User: How does this starting nanobody sit on its target, a sulfotransferase family protein from a Gammaproteobacteria bacterium?

Target: MSSSKIIRLGKDWTTFSFVRNPWSRLASTFRQKVNEDFASKKMVNGVYKGFRDYGIPIHSNMKFEEFCEVVCDIPDSKTDKHLRSQSSFVIRNGAPIVSFIGKVETMERDWKSLMDMVGLDFKLAHLNHTCHQHYSSYFTDKSLINLVGDRYAEDVHYFNYDFSTDEVIFQTDTLGPVMDDYWHSTDT

Starting design: QVQLQESGGGLVQAGGSLRLSCAASGNISNIYIMGWYRQAPGKEREFVASINNGDNTNYADSVKGRFTISRDNAKNTVYLQMNSLKPEDTAVYYCAVHGLRGGVILPGNIYWGQGTQVTVSS

In silico complex, binder last:
């Protein structure tokens, strides 16, 4: 969830975004967008259609290391939104340009903070339930950790992220707003 | 609620060096990024450099390799070492700090110093 969203409350607007650990985000993108087993209108031969639309040379049985090497060589201006730095959506001239930035890793706390700020009481709900290993299991090589960290160095900087092996936070409870009709992604 | 005291500006010849300092005081427990901006006459304020709580740094392209940002965690002070100065570096330099509120990033939680003049003569 790296795109800006807009909540309208009367005549007021609040833009917000949730950002994610860039190593975790890239691992999740690989798992979801490069997958032979998914049949979807958004997938072509096991690869997310948007990557093909950008001419990104991804194939469905690609290894994670190879995926990282390909996508990390492509700048934000020439890649799909799922591969762009999250900072490119919410940071300009060294400073935030949206009214609220929360973290997926602390989604419940930060969603409560957003609701308190806007005077609303929309609840999070379980939208998907999947079990998966901590993102660190994808990164068996320090050079790969450094490659991804360097590619998303602005995300590391502006959102104070680190590569960590300490905790497994399963994305077994994918939480999201139940009121999708009240907002739309901007520039995504 | 956060007070910023800048120092170290002045007049210097092209090719010279200056070191800026900015000490933060007051309610500083939520500061997560400290940094520098600059504004030349007739131009918009532009980002120069910043450093986060993990000592990860970021620089504007125009200063990479010449400027180094660092901090002293114990003093809540950020430094900008400016080497190989050029006349186009002439500007008022502003310290800025970014705070969290309740663990989240809000754009209104940015605090600014009053600025220090840096003048680079050719």
């Amino acid at each position: 969830m790296s795109s800006s969203k807009i909540i309208r409350l009367g005549k007021d607007w609040t833009t917000f975004s949730f950002v994610r650990n860039p190593w975790s985000r890239l691992a999740s993108t690989f798992r979801q967008k490069v997958n032979e087993d998914f049949a979807s209108k958004k997938m072509v031969n096991g690869v997310y259609k948007g990557f093909r639309d950008y001419g990104i040379p991804i194939h469905s049985n690609m290894k994670f290391e190879e995926f990282c090497e390909v996508v990390c060589d492509i700048p934000d201006s020439k890649t799909d939104k799922h591969l762009r730095s999250q900072s490119s959506f919410v940071i300009r001239n060294g400073a935030p340009i949206v009214s609220f930035i929360g973290k997926v890793e602390t989604m419940e706390r930060d969603w409560k903070s957003l609701m308190d700020m806007v005077g609303l009481d929309f609840k999070l709900a379980h939208l998907n339930h999947t079990c998966h290993q901590h993102y660190s299991s994808y990164f068996t090589d320090k050079s790969l950790i450094n490659l991804v960290g360097d590619r998303y160095a602005e995300d590391v900087h502006y959102f104070n992220y680190d590569f960590s092996t300490d905790e497994v936070i399963f994305q077994t409870d994918t939480l999201g707003p139940v009121m999708d009709d009240y907002w739309h992604s901007t520039d995504t | 609620q956060v007070q910023l005291q800048e120092s170290g500006g002045g007049l210097v010849q092209a090719g010279g060096s200056l070191r800026l300092s900015c000490a933060a005081s007051g309610n500083i427990s939520n500061i997560y990024i400290m940094g520098w901006y600059r504004q030349a006459p007739g131009k918009e304020r532009e980002f120069v450099a910043s450093i986060n709580n993990g000592d990860n740094t970021n620089y504007a392209d125009s200063v990479k390799g010449r400027f180094t940002i660092s901090r002293d965690n114990a003093k809540n002070t950020v430094y900008l070492q400016m080497n190989s100065l050029k006349p186009e570096d002439t500007a008022v330099y502003y310290c800025a700090v970014h705070g969290l509120r309740g663990g989240v990033i809000l754009p209104g939680n940015i605090y600014w110093g009053q600025g220090t003049q840096v003048t680079v003569s050719s």

Reply: Every structure and binding outcome here is computed, not measured. Numbering is sequential along each chain, not an antibody scheme.

The binder's framework residues Tyr37, Arg45 and Phe47 hydrogen-bond to the target's Asn93–Gly94 loop. In CDR2, Ser50, Asn52, Asn56 and Asn58 surround the target's helical His157 and Tyr158. CDR3 follows a target strand, with binder Ile105 pairing backbones with target Ile101.

User: Is changing the binder's asparagine 52 to tyrosine and threonine 57 to leucine worthwhile?

Reply: Probably not; binding is predicted to fall sharply, with no reliable pose. Asn52 originally hydrogen-bonds to the backbone of target Val156 and His157, while Thr57 only grazes His157. A bulky tyrosine may not fit there, but the substitutions cannot be separated.

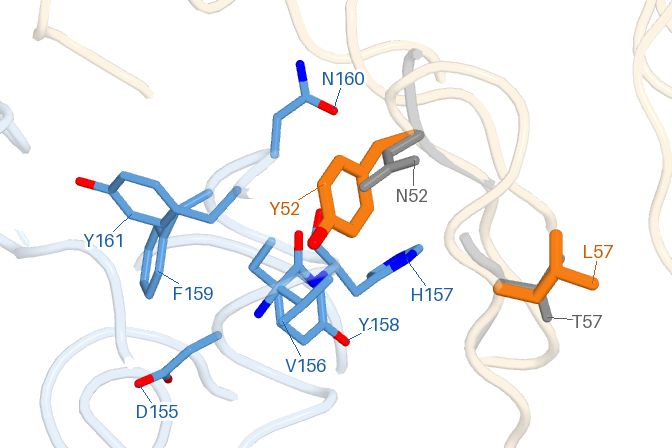
Asparagine 52 to tyrosine and threonine 57 to leucine, overlaid on the earlier pose near target Val156–Tyr158, with old side chains gray, new ones orange and target residues blue. In every panel, a dashed line is a polar contact in that particular model; the text follows the consensus of the predictions, so the two can differ.

User: Does leucine 100 to phenylalanine enhance predicted binding?

Reply: Yes, predicted binding improves, making this the running best. The CDR3 leucine has no stable contact, whereas phenylalanine just reaches target Tyr158. Binder Asn52 loses some contacts, so the interface only partly explains the gain.

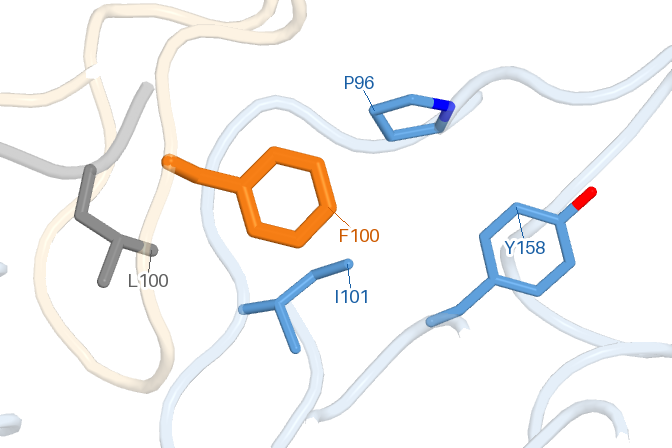
Leucine 100 to phenylalanine, with target Pro96, Ile101 and Tyr158.

User: Is the variant with isoleucine 33 to glutamine and leucine 106 to phenylalanine expected to bind less well than the running best?

Reply: Yes, much less well by prediction, and its placement is uncertain. Ile33 in CDR1 normally rests against target Tyr158, and Leu106 brushes target Ser99. Putting a polar amide against that ring may be costly, though phenylalanine could also be responsible.

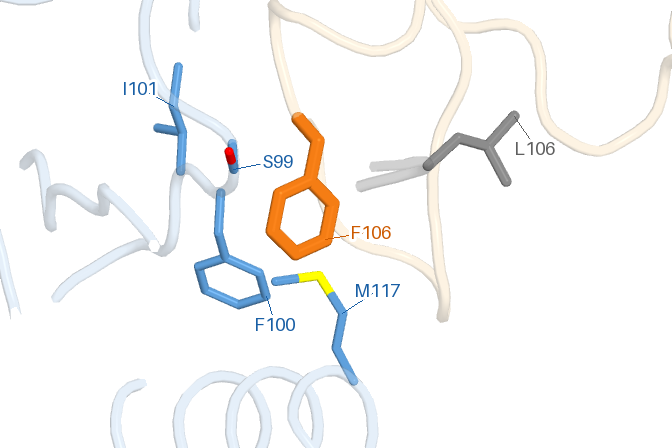
Leucine 106 to phenylalanine, overlaid on the earlier pose near target Ser99, Phe100 and Met117.

User: Categorise glycine 103 to histidine with leucine 106 to histidine: is it predicted to be affinity-enhancing, reducing or neutral?

Reply: Neutral, as modelled, so neither is kept. Gly103 only skims the target, while His103 hydrogen-bonds to the target's helical Arg109 and Asp110. His106 remains peripheral, near target Ser99 and Met117. The new bonds may merely replace bonds to water.

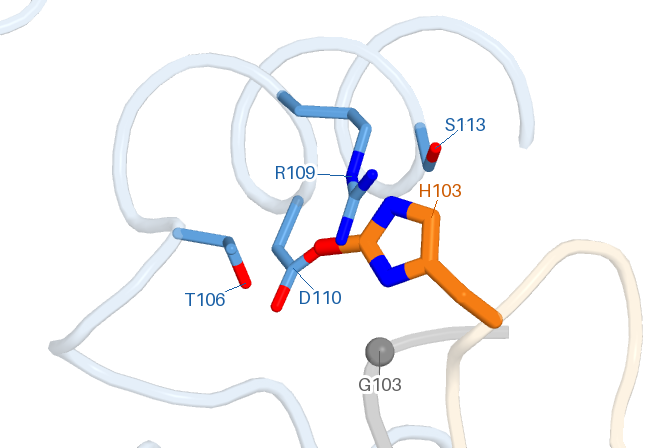
Glycine 103 to histidine near target Arg109 and Asp110, with the old binder overlaid on the new pose.

User: Which is predicted to bind more tightly, the phenylalanine 100 to tryptophan variant or the running best?

Reply: Neither; the predictions look equivalent, and phenylalanine stays. Tryptophan trades a light touch on target Tyr158 for packing against target Lys103 and Phe159. The larger ring seems to fit without adding benefit.

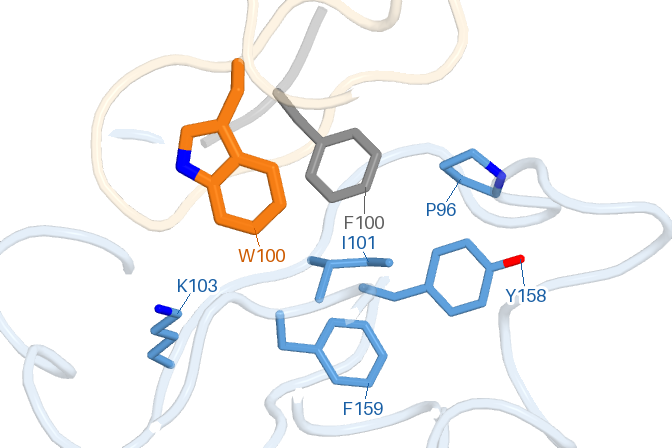
Phenylalanine 100 to tryptophan, with target Lys103, Tyr158 and Phe159.

User: True or false: with asparagine 56 to glycine, the binder no longer matches the running best.

Reply: True; predicted binding drops steeply, and no dependable pose emerges. Asn56 lies against target His157 and hydrogen-bonds to it through both side chain and backbone. Glycine removes that side chain and may also loosen CDR2.

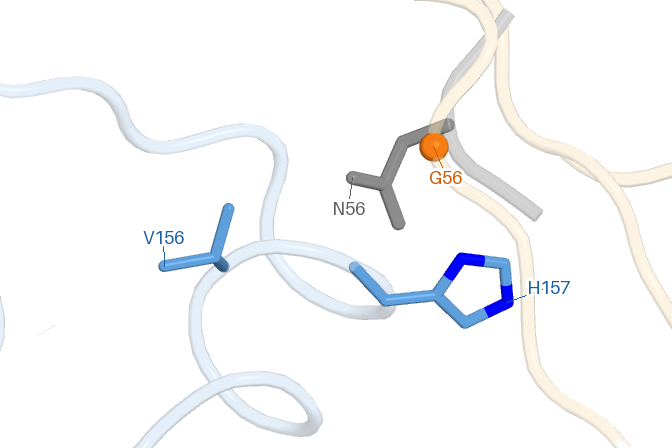
Asparagine 56 to glycine, with target Val156 and His157.

User: Is glycine 103 to leucine worth making?

Reply: Probably not; weaker binding is expected. Leucine presses against target Arg109 and Asp110, which glycine hardly reaches. It probably shields these charges from water without offering hydrogen bonds in return.

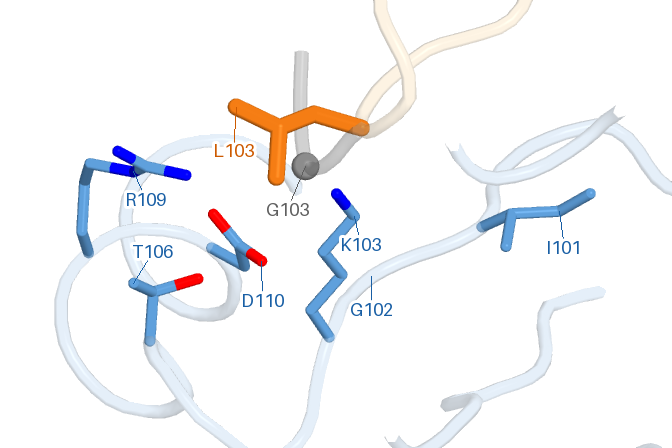
Glycine 103 to leucine, with target Thr106, Arg109 and Asp110.

User: Is modelled binding enhanced by asparagine 52 to aspartate with glycine 103 to proline?

Reply: No, it is greatly diminished in the prediction, which finds no convincing pose. Aspartate lacks the amide hydrogens that Asn52 could donate to target His157's backbone. Proline restricts CDR3 where glycine skirts target Ile101–Lys103. Either could be the cause.

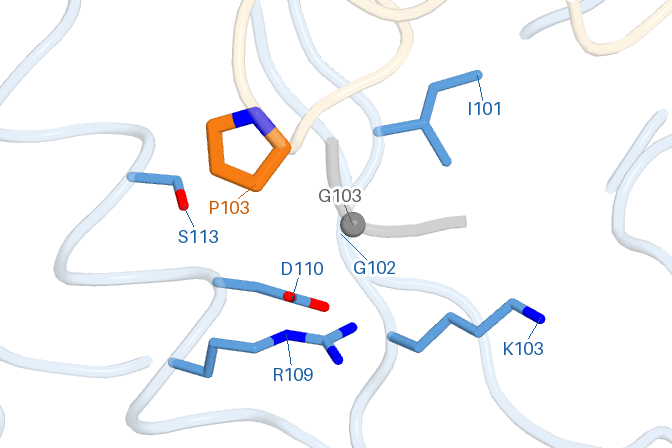
Glycine 103 to proline, overlaid on the earlier pose near target Ile101–Lys103, Arg109 and Asp110.

User: Is the variant with isoleucine 51 to glycine and glycine 102 to tyrosine predicted to bind less well than the running best?

Reply: Yes, far less well, as computed. Position 51 grazes target His157 either way. Tyr102 reaches target Ser113 where glycine has no lasting contact, and binder Tyr32 gains a hydrogen bond, but binder Ile105 stops packing against target Ile101. Losing Ile51 might also destabilise the base of CDR2.

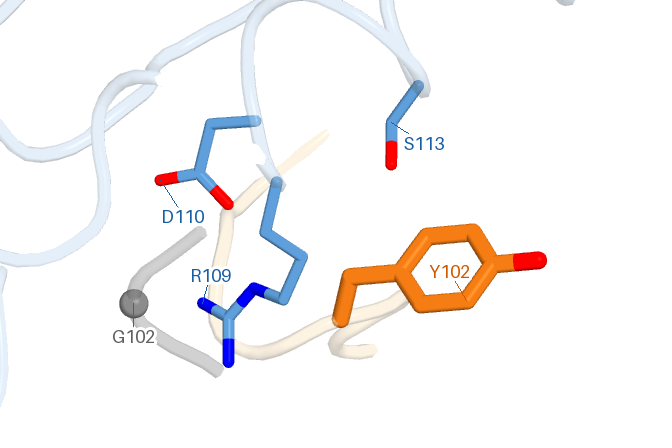
Glycine 102 to tyrosine near target Arg109, Asp110 and Ser113, with the old binder overlaid on the new pose.

User: How would you categorise serine 50 to valine, isoleucine 51 to tyrosine, asparagine 56 to threonine and histidine 98 to tryptophan together?

Reply: Strongly affinity-reducing by prediction, with no trustworthy pose. Ser50 and Asn56 both hydrogen-bond to target His157, Ile51 lies at its edge, and His98 rests on target Ala95. Disrupting the bonds to His157 is a plausible cause, though the two large rings could also crowd the site.

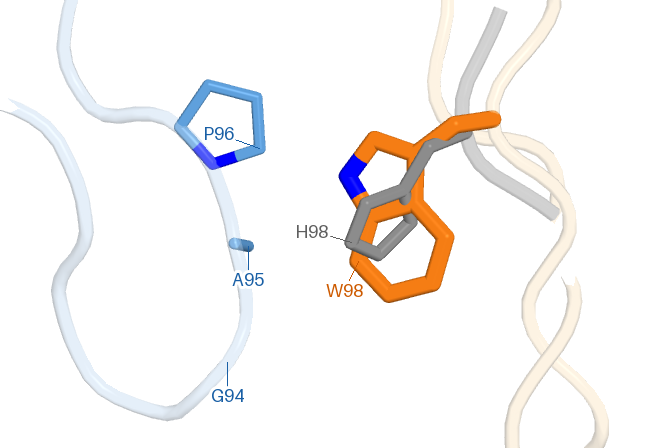
Histidine 98 to tryptophan, overlaid on the earlier pose near target Gly94–Pro96.

User: Which is expected to bind more tightly, the running best or the variant with glycine 103 to asparagine and glycine 108 to aspartate?

Reply: The variant is predicted to, and becomes the running best. Asn103 turns glycine's glancing contacts into a hydrogen bond with target Thr106, while position 108 stays clear of the target. Binder Asn52 regains its contacts, and Tyr37 loses some packing. A small amide plausibly suits this polar patch, but Asp108 may contribute indirectly.

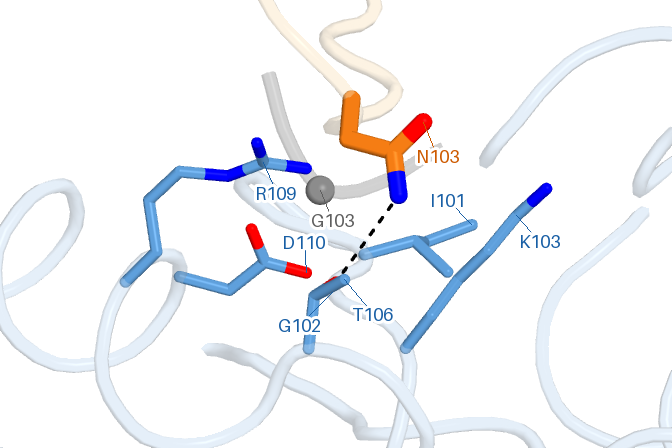
Glycine 103 to asparagine, with target Lys103, Thr106, Arg109 and Asp110.

User: True or false: proline 107 to leucine leaves predicted binding weaker than for the running best.

Reply: False; it is expected to bind about as well, and is not adopted here. Leucine keeps proline's packing on target Val98 and Ser99 and reaches Pro96. It also gains a backbone hydrogen bond with Ser99, plausibly through the NH that proline lacks. Binder Asn52 loses its packing on target His157, perhaps offsetting this.

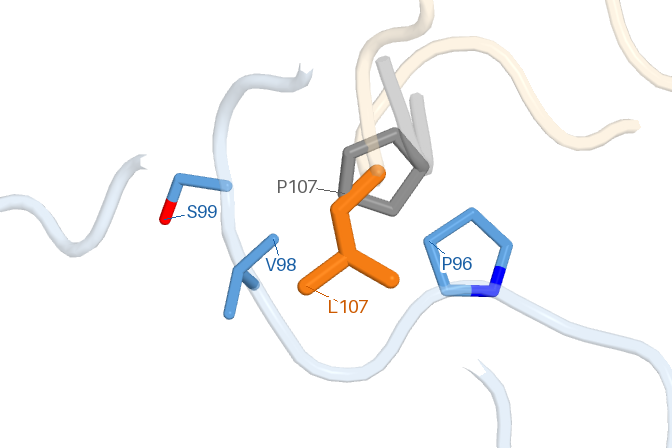
Proline 107 to leucine, with target Pro96, Val98 and Ser99.

User: Is it worth combining tyrosine 32 to leucine, valine 104 to threonine, leucine 106 to aspartate and proline 107 to methionine?

Reply: Probably not; a large loss of binding is predicted. Position 32 shifts from grazing target Tyr158 to resting on Asn160, and Thr104 and Met107 extend their predecessors' contacts along the target strand. However, Asp106 gives up leucine's packing on target Phe100, and Thr104 brings a hydroxyl to that ring. Added polarity there may be the problem.

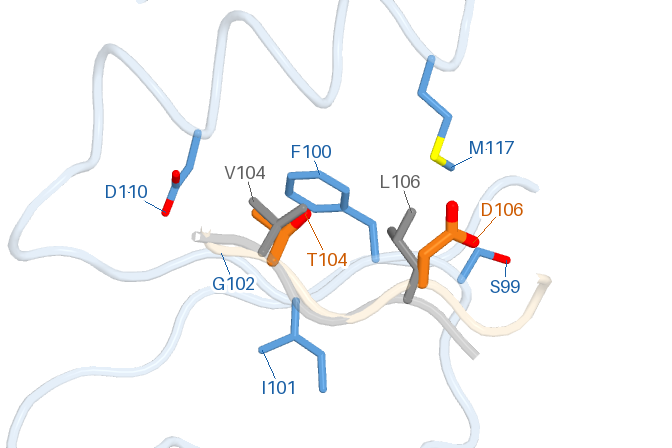
Valine 104 to threonine and leucine 106 to aspartate, with target Ser99, Phe100, Ile101 and Asp110.

User: Does returning phenylalanine 100 to leucine enhance predicted binding?

Reply: No, modelled binding is diminished. Phenylalanine now brushes target Asn160, while leucine holds no contact, and binder Tyr37's new packing on target Gly94 does not compensate. With tryptophan matching phenylalanine, this suggests the position prefers an aromatic ring.

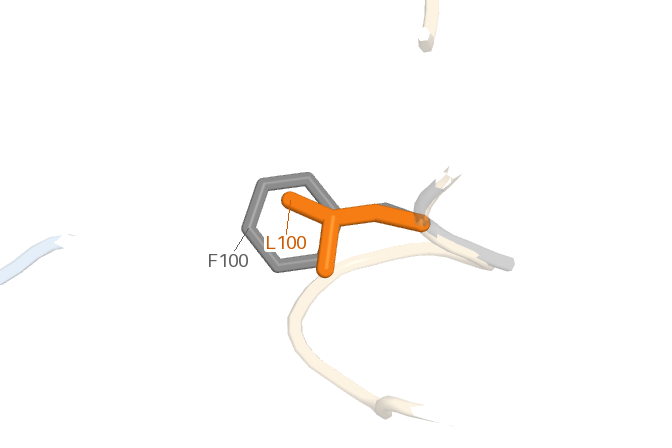
Phenylalanine 100 to leucine, with the old binder overlaid on the new pose and no target residue near enough to draw.

User: With tyrosine 32 to tryptophan, isoleucine 51 to threonine, asparagine 58 to aspartate and isoleucine 105 to leucine, is computed binding weaker than for the running best?

Reply: Yes, much weaker by prediction. Trp32 reaches target Asn160, and Thr51 still grazes His157. Asp58 keeps the hydrogen bond to target Tyr158 but sits near the like-charged Glu154. Leu105 retains backbone pairing but swaps target Phe159 for Pro96. Binder Arg45, Phe47 and Asn52 also lose hydrogen bonds. Repulsion and altered packing are both suspects.

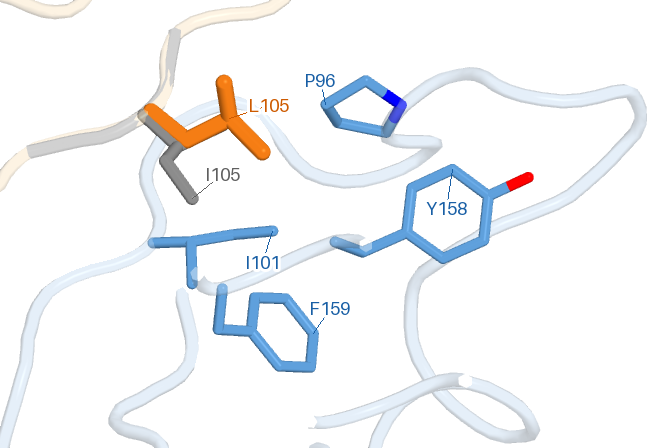
Isoleucine 105 to leucine, with target Pro96, Ile101 and Phe159.

User: Which category fits serine 50 to glycine with histidine 98 to tyrosine?

Reply: Affinity-reducing, by a wide predicted margin. Gly50 loses serine's hydrogen bond to target His157. Tyr98 leaves target Ala95 to pack against Pro96 and bond to Gly94's backbone. Binder Tyr32 gains hydrogen bonds, but Leu106 slips off target Phe100. The losses apparently outweigh the gains, with neither substitution isolated.

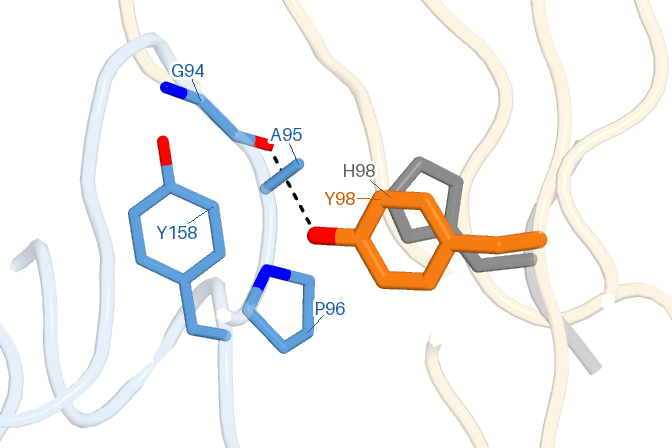
Histidine 98 to tyrosine, with target Gly94–Pro96 and Tyr158.

User: Which is predicted to bind more tightly, the running best or the variant with tyrosine 32 to asparagine, glycine 54 to asparagine, histidine 98 to glutamine and proline 107 to leucine?

Reply: The variant, according to the prediction, so all four are kept. Asn32 gives up a faint contact with target Tyr158, Asn54 newly brushes Asn160, and Gln98 shifts from Ala95 to Pro96. Leu107 again pairs backbones with target Ser99. Binder Ile31 and Phe100 gain packing on target Asn160 and Phe159 respectively, while Asn52 loses some. Leu107 alone is neutral, so the gain probably involves the other substitutions.

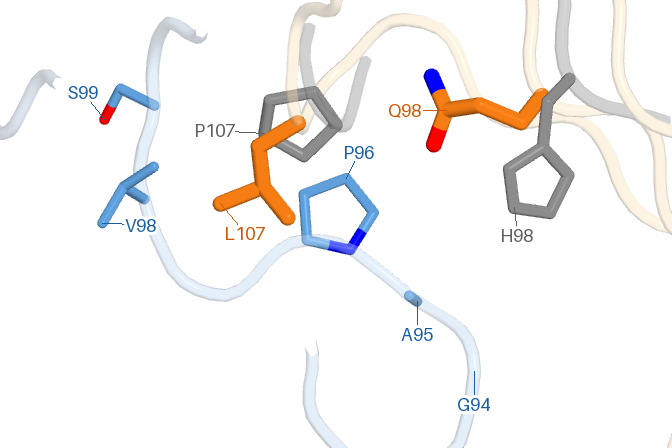
Proline 107 to leucine and histidine 98 to glutamine, with target Gly94–Pro96, Val98 and Ser99.

User: Which design is best overall?

Reply: That variant, which has a confidently modelled interface and far better predicted binding than the start. It carries Asn32, Asn54, Gln98, Phe100, Asn103, Leu107 and Asp108.

Final design: QVQLQESGGGLVQAGGSLRLSCAASGNISNINIMGWYRQAPGKEREFVASINNNDNTNYADSVKGRFTISRDNAKNTVYLQMNSLKPEDTAVYYCAVQGFRGNVILLDNIYWGQGTQVTVSS

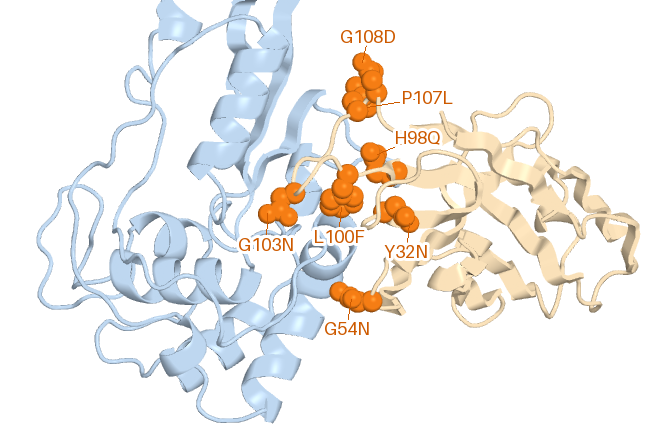
The final complex, with the target pale blue, the binder pale orange and side chains that differ from the start as orange spheres.

User: What does this target want from a binder?

Reply: The predictions favor small polar side chains around target His157 and Tyr158: binder Ser50, Asn52, Asn58 and Asn56, whose replacement by glycine alone is very costly. Hydrophobic Ile33 sits alongside, and framework Tyr37, Arg45 and Phe47 hold the target's Asn93–Gly94 loop.

In CDR3, they favor an aromatic at 100, a small polar residue at 103, and hydrophobic side chains at 104–107, with backbone pairing along the target strand. They disfavor leucine at 100 or 103. Less certainly, since these come from combined substitutions, they disfavor bulk in the CDR2 cluster, negative charge near target Glu154 and an acid beside target Phe100. Extra contacts alone do not reliably improve predicted binding.